Q: What are the sequences?

A: The target, a DNA methylase N-4/N-6 domain-containing protein or one domain of it: MNKAFEIEVIGMGNNITGYPGAFTPVVNKIILSVLNYESKVLHLFSGVSYIGDERVDIERPEATKREDIIKFIENDKRKWDFVILDPPYEIKQKSKLEEYGRASSVAADVILRRKLVDYFNKYTENILWLDMCAPMPKNFKRVKLWFLFPGGYHTIRVLSWLKRTSQEVFEFN

The starting antibody Fv: VH: QVQLVQSGAEVKKPGSSVKVSCKASGGTFSSSSISWVRQAPGQGLEWMGGIYARNGTTNYAQKFQGRVTITADESTSTAYMELSSLRSEDTAVYYCARLAPALGVLAFWGQGTLVTVSS VL: DIQMTQSPSSLSASVGDRVTITCRASQSVDLFLNWYQQKPGKAPKLLIYAAFLLKSGVPSRFSGSGSGTDFTLTISSLQPEDFATYYCQQFYGYTGTFGQGTKVEIK

Predicted structure:
């Protein structure tokens, strides 16, 4: 039986970058405290962030790889200590819908979610997943959740630290 | 264990170029970034630029833009820094250092290479 | 390039003293600020990264604090081996710059 996971509730702080959805200093501090400086880190949907040995984003010059995430994970076979993701918020009618009350594009898109979870199962030991929900991919366990309060009427965000579980092999004699 | 071994000391004339090598052992070179930092006698540390070895992407400090060229050879696990149009004020110890890119930290340093520029 | 201003440029202190060194960035660097120690004739040695995290093996008398533009390195009880020059370095956006250094000398 694995231990219960930790929960922390914390104020998210202000975004100082001018880029919508960028990590705040509070979120950066949490992420940097979980990583160690020798970790091999993949950052998907990296935006303006400089955290990660490989940073994948469709458009941002701060990324080391500017390409579609699906194309990237279909071709990448390297092993990672951590994968970080903060997927973009997608809405069917983007010009008319609030970003609040909907899961990120990854959590809500079954096909995209399955492809990412299959990739995680093959290639990473840990996931740091920032979303509006607390995802639970197969073969991972929660180590810690941070409930992040941005203030005002803005949607609460959840940062999940997920670690690969070992599968037990049972033999009957 | 990561180790960085640099080429030996050099004496150069003004107007010439110098190319310093930095051979990495231990760890994975292709996922590394190598930075170059110099230190003139009695002076502080000065970041010159760096290279991400996997794809050859470089960044240079504004002061050295146009005079410095940083390259890497993945097959030999060696990074190079070439500084052109040398002046006497370029006399310094030149260090390479391995960047831990996830955290932006120079965790492992070479031994330094003294470059003396004199007429 | 982001300018890093370090103070003081030198200080004299006795063994056991509390020493504080400050570093100011010309613009926010968030937590992407490192501290290095350098002894004469040696390459710099990482002490603190991400403003507040100690590198493995660094004594706990060293601590770092701050974020944004203002950062502090503290040595809670100075030891004989701590007489050295200390540098801050920002690495926001992979265009690093160093402070000018602070030389810590025996009084």
């Amino acid at each position: 039986m694995n231990k219960a996971f930790e929960i922390e509730v914390i104020g998210m702080g202000n975004n100082i970058t001018g880029y919508p959805g960028a990590f705040t200093p509070v979120v950066n501090k949490i992420i940097l405290s979980v990583l160690n400086y020798e970790s091999k880190v993949l950052h998907l949907f990296s935006g303006v962030s400089y955290i990660g040995d490989e940073r994948v984003d469709i458009e941002r010059p701060e990324a080391t790889k500017r390409e579609d995430i699906i194309k990237f994970i279909e071709n990448d076979k390297r092993k990672w200590d951590f994968v970080i993701l903060d997927p973009p918020y997608e809405i069917k009618q983007k010009s008319k819908l609030e970003e609040y009350g909907r899961a990120s594009s990854v959590a809500a898109d079954v096909i995209l979610r399955r492809k990412l979870v299959d990739y995680f199962n093959k290639y990473t030991e840990n996931i740091l997943w920032l979303d509006m929900c607390a995802p639970m991919p197969k073969n991972f366990k929660r180590v810690k959740l941070w409930f992040l309060f941005p203030g005002g009427y803005h949607t609460i965000r959840v940062l999940s630290w997920l670690k690969r579980t070992s599968q037990e092999v049972f033999e009957f004699n | 264990q990561v180790q960085l071994v640099q080429s030996g000391a050099e004496v150069k004339k003004p107007g010439s170029s110098v190319k310093v090598s930095c051979k990495a052992s231990g760890g994975t070179f292709s996922s590394s970034s190598i930075s170059w930092v110099r230190q003139a006698p009695g002076q502080g540390l000065e970041w010159m630029g760096g290279i991400y070895a996997r794809n050859g992407t470089t960044n240079y400090a504004q002061k050295f833009q146009g005079r410095v060229t940083i390259t890497a050879d993945e097959s030999t696990s060696t990074a190079y820094m070439e500084l052109s149009s040398l002046r006497s004020e370029d006399t310094a110890v030149y260090y390479c250092a391995r960047l831990a890119p996830a955290l932006g930290v120079l965790a492992f340093w070479g031994q330094g290479t003294l470059v003396t520029v004199s007429s | 390039d982001i300018q890093m201003t370090q103070s003081p440029s030198s200080l004299s202190a006795s063994v056991g003293d509390r020493v504080t060194i400050t570093c100011r960035a010309s613009q926010s660097v968030d937590l992407f600020l490192n501290w290095y120690q350098q002894k004469p004739g040696k390459a710099p040695k990482l002490l603190i990264y991400a403003a507040f995290l100690l590198k493995s093996g660094v004594p706990s008398r060293f601590s770092g604090s701050g974020s944004g533009t203002d950062f502090t390195l503290t040595i809670s009880s100075l030891q004989p081996e701590d007489f050295a020059t200390y540098y801050c370095q920002q690495f926001y956006g992979y265009t690093g710059t160093f402070g000018q250094g602070t030389k810590v000398e025996i009084k």

Q: Where does it sit?

A: The heavy chain's CDR-H3 lies against target L32, L35, Y37, V41, G52 and D53, while the light chain meets N28, K29, L32, Y37, Y50 and I51. Antibody residues carry H: or L:, target residues have no prefix, and numbering is sequential along each chain. All structures and binding effects here are computed and await experimental confirmation.

Q: What do L:A50S and L:L53I do?

A: Both original CDR-L2 residues rest on helical L32. The pair leaves the ranking about level. Serine keeps its contact, while isoleucine only grazes L32 and S33, so this edge seems tolerant of modest changes.

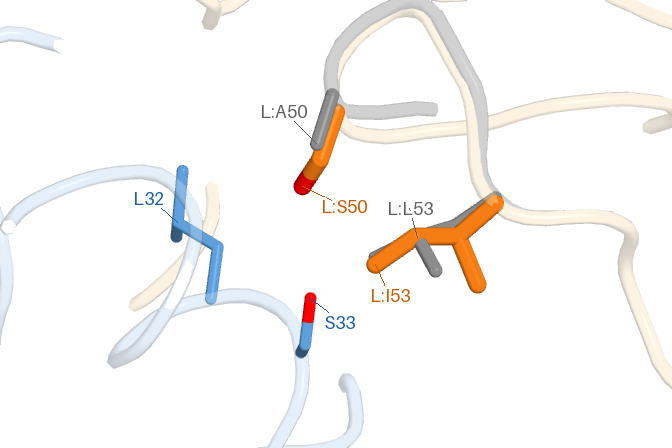
L:A50S and L:L53I near L32 and S33, with old side chains gray, new ones orange and target residues blue. Each close-up shows one of several predicted models, with close polar atoms joined by dashes; the discussion ignores those that don't recur across predictions.

Q: And H:A102L with L:Y92N?

A: H:A102 packs against V41 and G52; L:Y92, in CDR-L3, brushes T17. Predicted affinity holds steady. Leucine additionally reaches L35 and I51, asparagine makes no lasting contact, and Y37 exchanges some partners. Gains and losses may cancel.

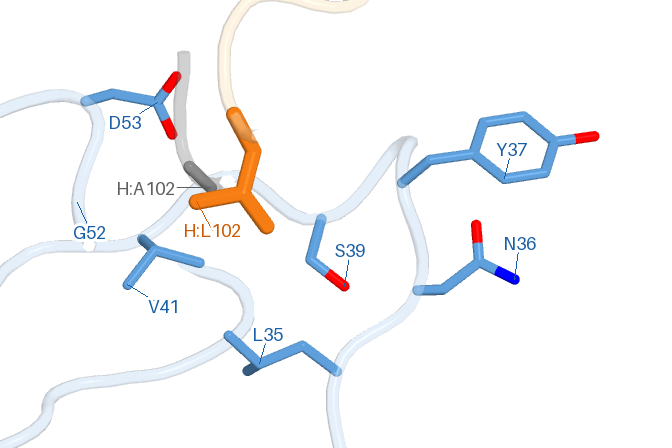
H:A102L with L35, V41, G52 and nearby target residues.

Q: What about L:F32E?

A: This CDR-L1 phenylalanine lies against I51. The change ranks far worse, and no reliable pose emerges. Putting a charge against a hydrophobic side chain probably carries a heavy cost in lost packing and desolvation.

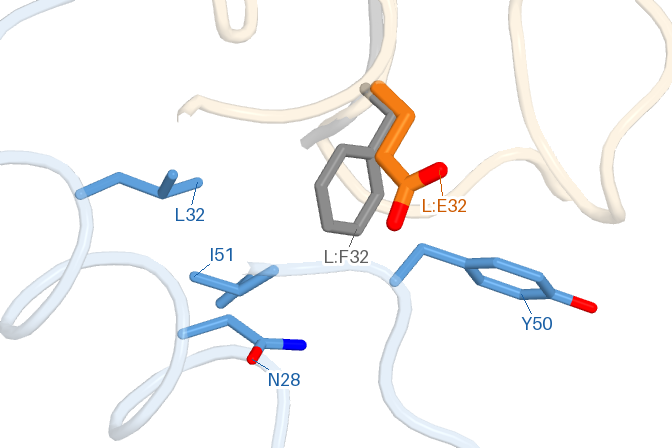
L:F32E with N28, L32, Y50 and I51.

Q: How do H:L103S and L:Y94G fare?

A: H:L103 touches L32, L35 and Y37, and L:Y94 leans on Y50. The prediction is essentially unchanged. Serine just skims L32 and glycine skims Y50, while H:A102 shifts from V41 to L35. The contacts don't explain why losing so much packing is tolerated.

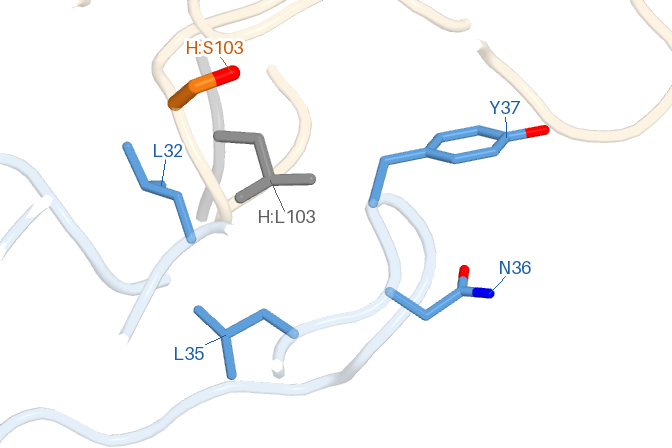
H:L103S with L32, L35, N36 and Y37.

Q: What happens with H:S31D and H:A100Y?

A: H:S31, in CDR-H1, grazes D53, and H:A100 sits against Y37. The pair comes out ahead in the prediction and becomes the working design. Aspartate forms a salt bridge with K40, and tyrosine spans Y37 and E38. H:V105 also replaces H:F108 against Y37. Charge pairing and broader aromatic packing are both plausible reasons, but the trial cannot separate them.

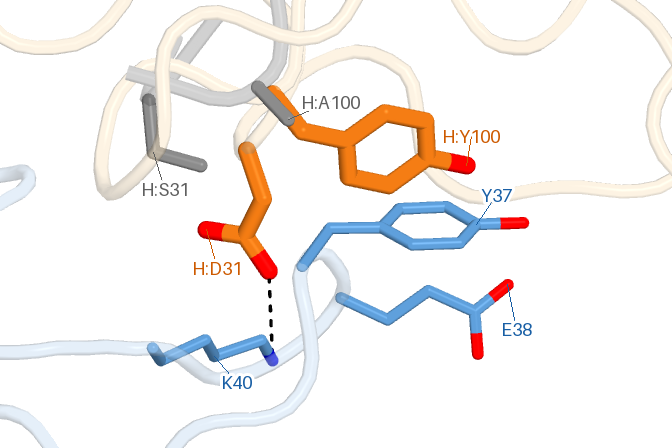
H:S31D and H:A100Y with Y37, E38 and K40.

Q: And H:A107V with L:Y49D?

A: H:A107 and the framework residue L:Y49 both pack against Y37. This combination underperforms the working design in silico. Valine keeps the contact, but aspartate hardly reaches Y37, and the H:D31 salt bridge disappears. Losing an aromatic neighbor of Y37 may be the cost, though valine could contribute.

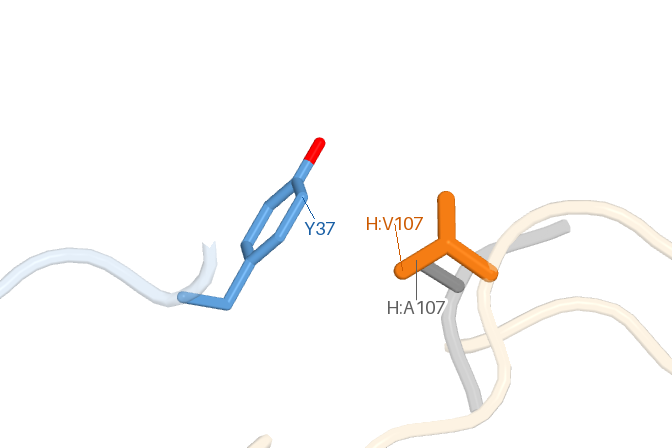
H:A107V beside Y37.

Q: What do H:T57N and L:D30G do?

A: H:T57, in CDR-H2, has no stable target contact; L:D30, in CDR-L1, hydrogen-bonds to N28. The ranking barely moves. Neither replacement engages the target, suggesting that the N28 bond is dispensable, perhaps because water can substitute.

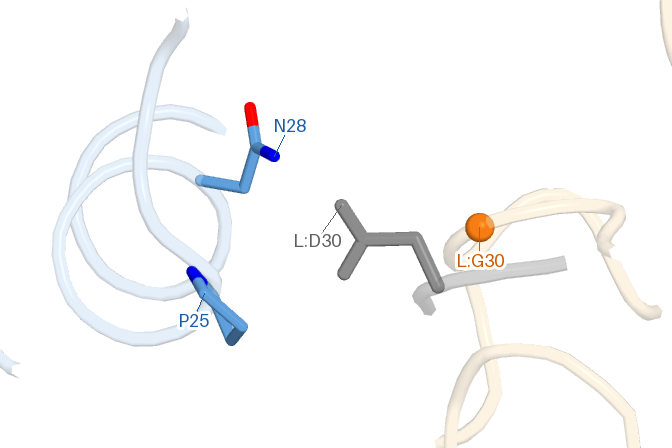
L:D30G near P25 and N28.

Q: How about L:F32Y with L:Y94F?

A: In the working design, L:F32 touches L32, Y50 and I51, and L:Y94 packs against and hydrogen-bonds to R55. The result is a virtual tie in the prediction. The new tyrosine stays on Y50 and I51 and bonds to the I51 backbone. Phenylalanine retains only the R55 packing, and H:A102 loses its backbone bond with G52. Unlike glutamate, tyrosine preserves the ring at L:32, which probably explains its tolerance.

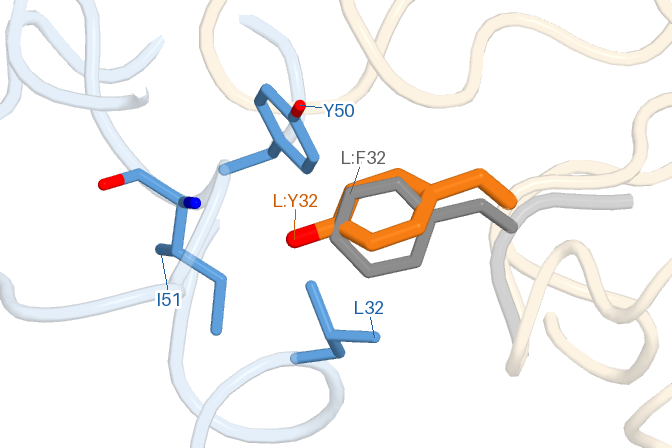
L:F32Y with L32, Y50 and I51.

Q: And H:F108W?

A: This CDR-H3 phenylalanine now only brushes E38. The change is expected to make little difference. Tryptophan finds no consistent target contact, so extra bulk here apparently has nothing to grip.

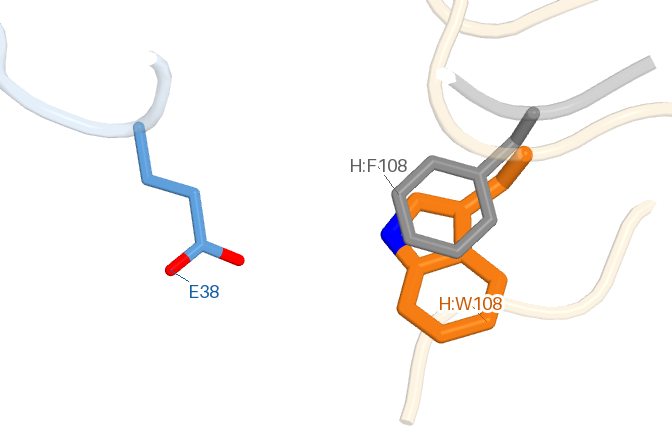
H:F108W near E38.

Q: What comes of H:R54W with L:L31K?

A: H:R54, in CDR-H2, rests on W80 near the like charges of K40 and R78; L:L31 lies against K29 and L32. Predicted affinity stays much the same. Tryptophan packs against D53, R78 and W80, and lysine keeps leucine's partners. Relief of repulsion at one site might be offset by a new positive charge beside K29.

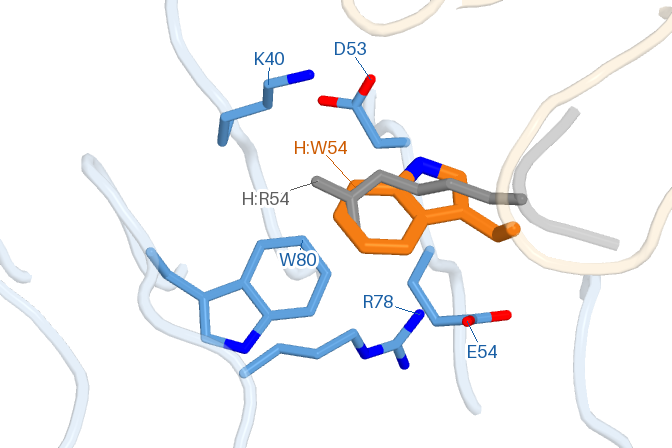
H:R54W with K40, D53, E54, R78 and W80.

Q: What about H:G104K?

A: This CDR-H3 glycine has no steady hold on the target. Predicted affinity rises, and the change joins the working design. Lysine lands near R55, a like charge, so its own contacts don't explain the gain. The effect may be indirect: L:Y94 gains packing on Y50 and a hydrogen bond to the E62 backbone, while H:R54 moves away from K40.

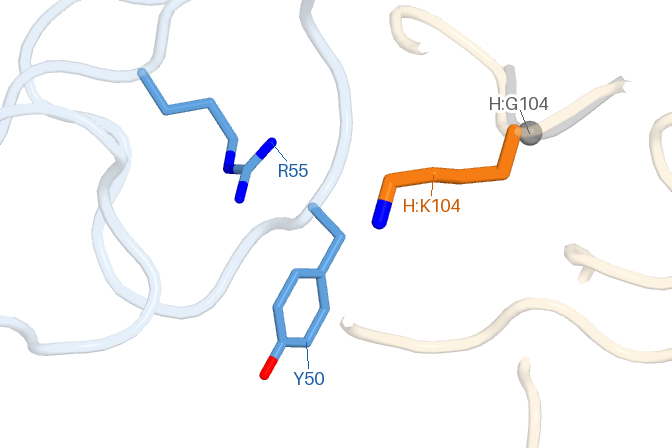
H:G104K with Y50 and R55.

Q: And H:D31H with H:L103F?

A: H:D31 makes the K40 salt bridge, and H:L103 covers L32, L35 and Y37. Together the changes are expected to hurt. Histidine gives up the bridge and merely grazes R78. Phenylalanine adds N36, but H:A102 loses its packing and backbone bond with G52. The missing charge, a ring displacing the loop, or both could be responsible.

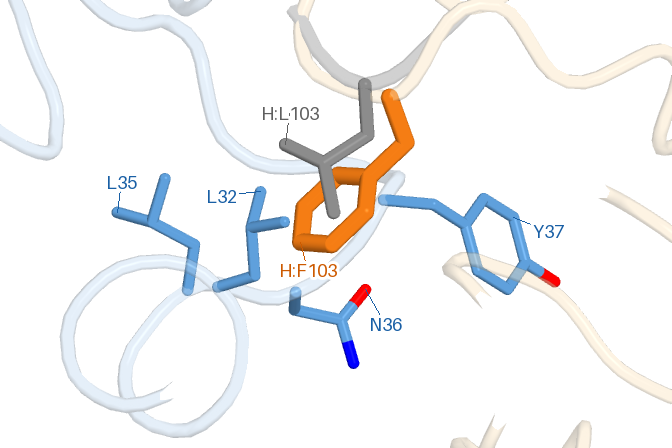
H:L103F with L32, L35, N36 and Y37.

Q: How do L:L31I and L:K55G fare?

A: L:L31 lies along N28, K29 and L32, while L:K55, in CDR-L2, packs against Y37. The pair comes out behind in the prediction. Isoleucine keeps those helix contacts and adds P25, but glycine leaves Y37. H:P101 also loses D53, and L:F32 loses Y50. Uncovering Y37 is a plausible cause, although neither change is isolated.

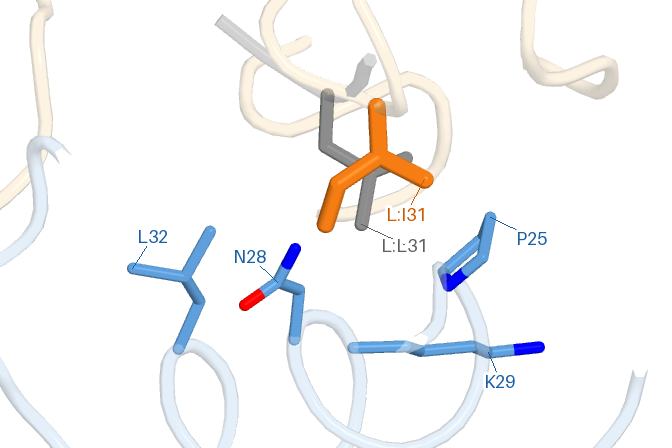
L:L31I with P25, N28, K29 and L32.

Q: What do H:L103V and L:D30E do?

A: H:L103 sits against L32, L35 and Y37, and L:D30 bonds to N28. The pair ranks better and is carried forward. Valine keeps the same partners, glutamate only brushes T17 and N28, and L:L53 gains packing on L32. A compact side chain may let the neighbors settle closer, but credit cannot be assigned to either change.

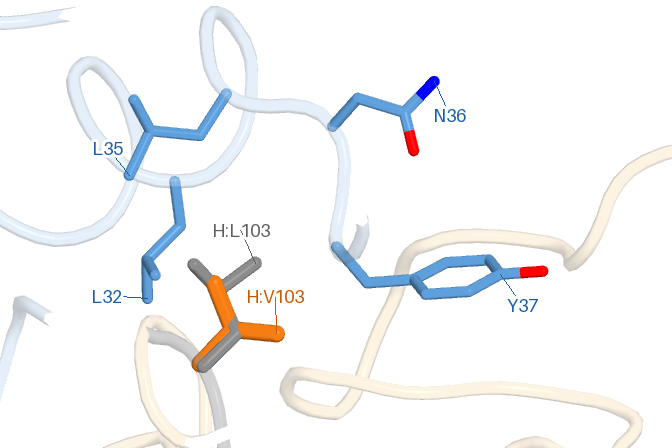
H:L103V with L32, L35, N36 and Y37.

Q: Which design ranks best overall?

A: The one carrying H:S31D, H:A100Y, H:L103V, H:G104K and L:D30E. It ranks far better than the start, with a confidently predicted interface.

Its sequence: VH: QVQLVQSGAEVKKPGSSVKVSCKASGGTFSDSSISWVRQAPGQGLEWMGGIYARNGTTNYAQKFQGRVTITADESTSTAYMELSSLRSEDTAVYYCARLYPAVKVLAFWGQGTLVTVSS VL: DIQMTQSPSSLSASVGDRVTITCRASQSVELFLNWYQQKPGKAPKLLIYAAFLLKSGVPSRFSGSGSGTDFTLTISSLQPEDFATYYCQQFYGYTGTFGQGTKVEIK

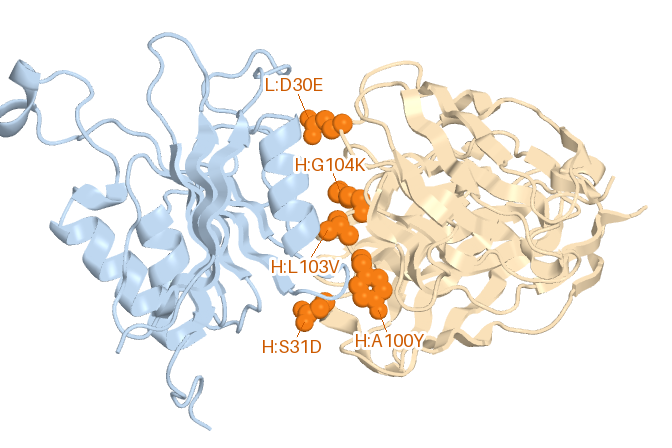
The whole final complex, with the target pale blue, the binder pale orange and side chains that differ from the start as orange spheres.

Q: What does this target want from a binder?

A: The predictions favor an aromatic ring at L:32 against Y50 and I51, and a well-covered Y37, surrounded by H:Y100, H:V103, H:V105, H:A107, L:Y49 and L:K55. They also favor an acid at H:31 facing K40 and a compact hydrophobic residue at H:103, though that evidence comes from paired changes and serine is tolerated at H:103. Lysine at H:104 is favored on its own, for uncertain reasons. In the best model, H:A102 bonds backbone to backbone with G52, and L:Y94 contacts Y50, R55 and E62.

The clearest thing to avoid is glutamate at L:32. Pairs that strip side chains from Y37, or trade the K40 salt bridge away while enlarging H:103, also rank worse. Extra bulk at H:108 brings no predicted benefit, and the N28 hydrogen bond appears optional.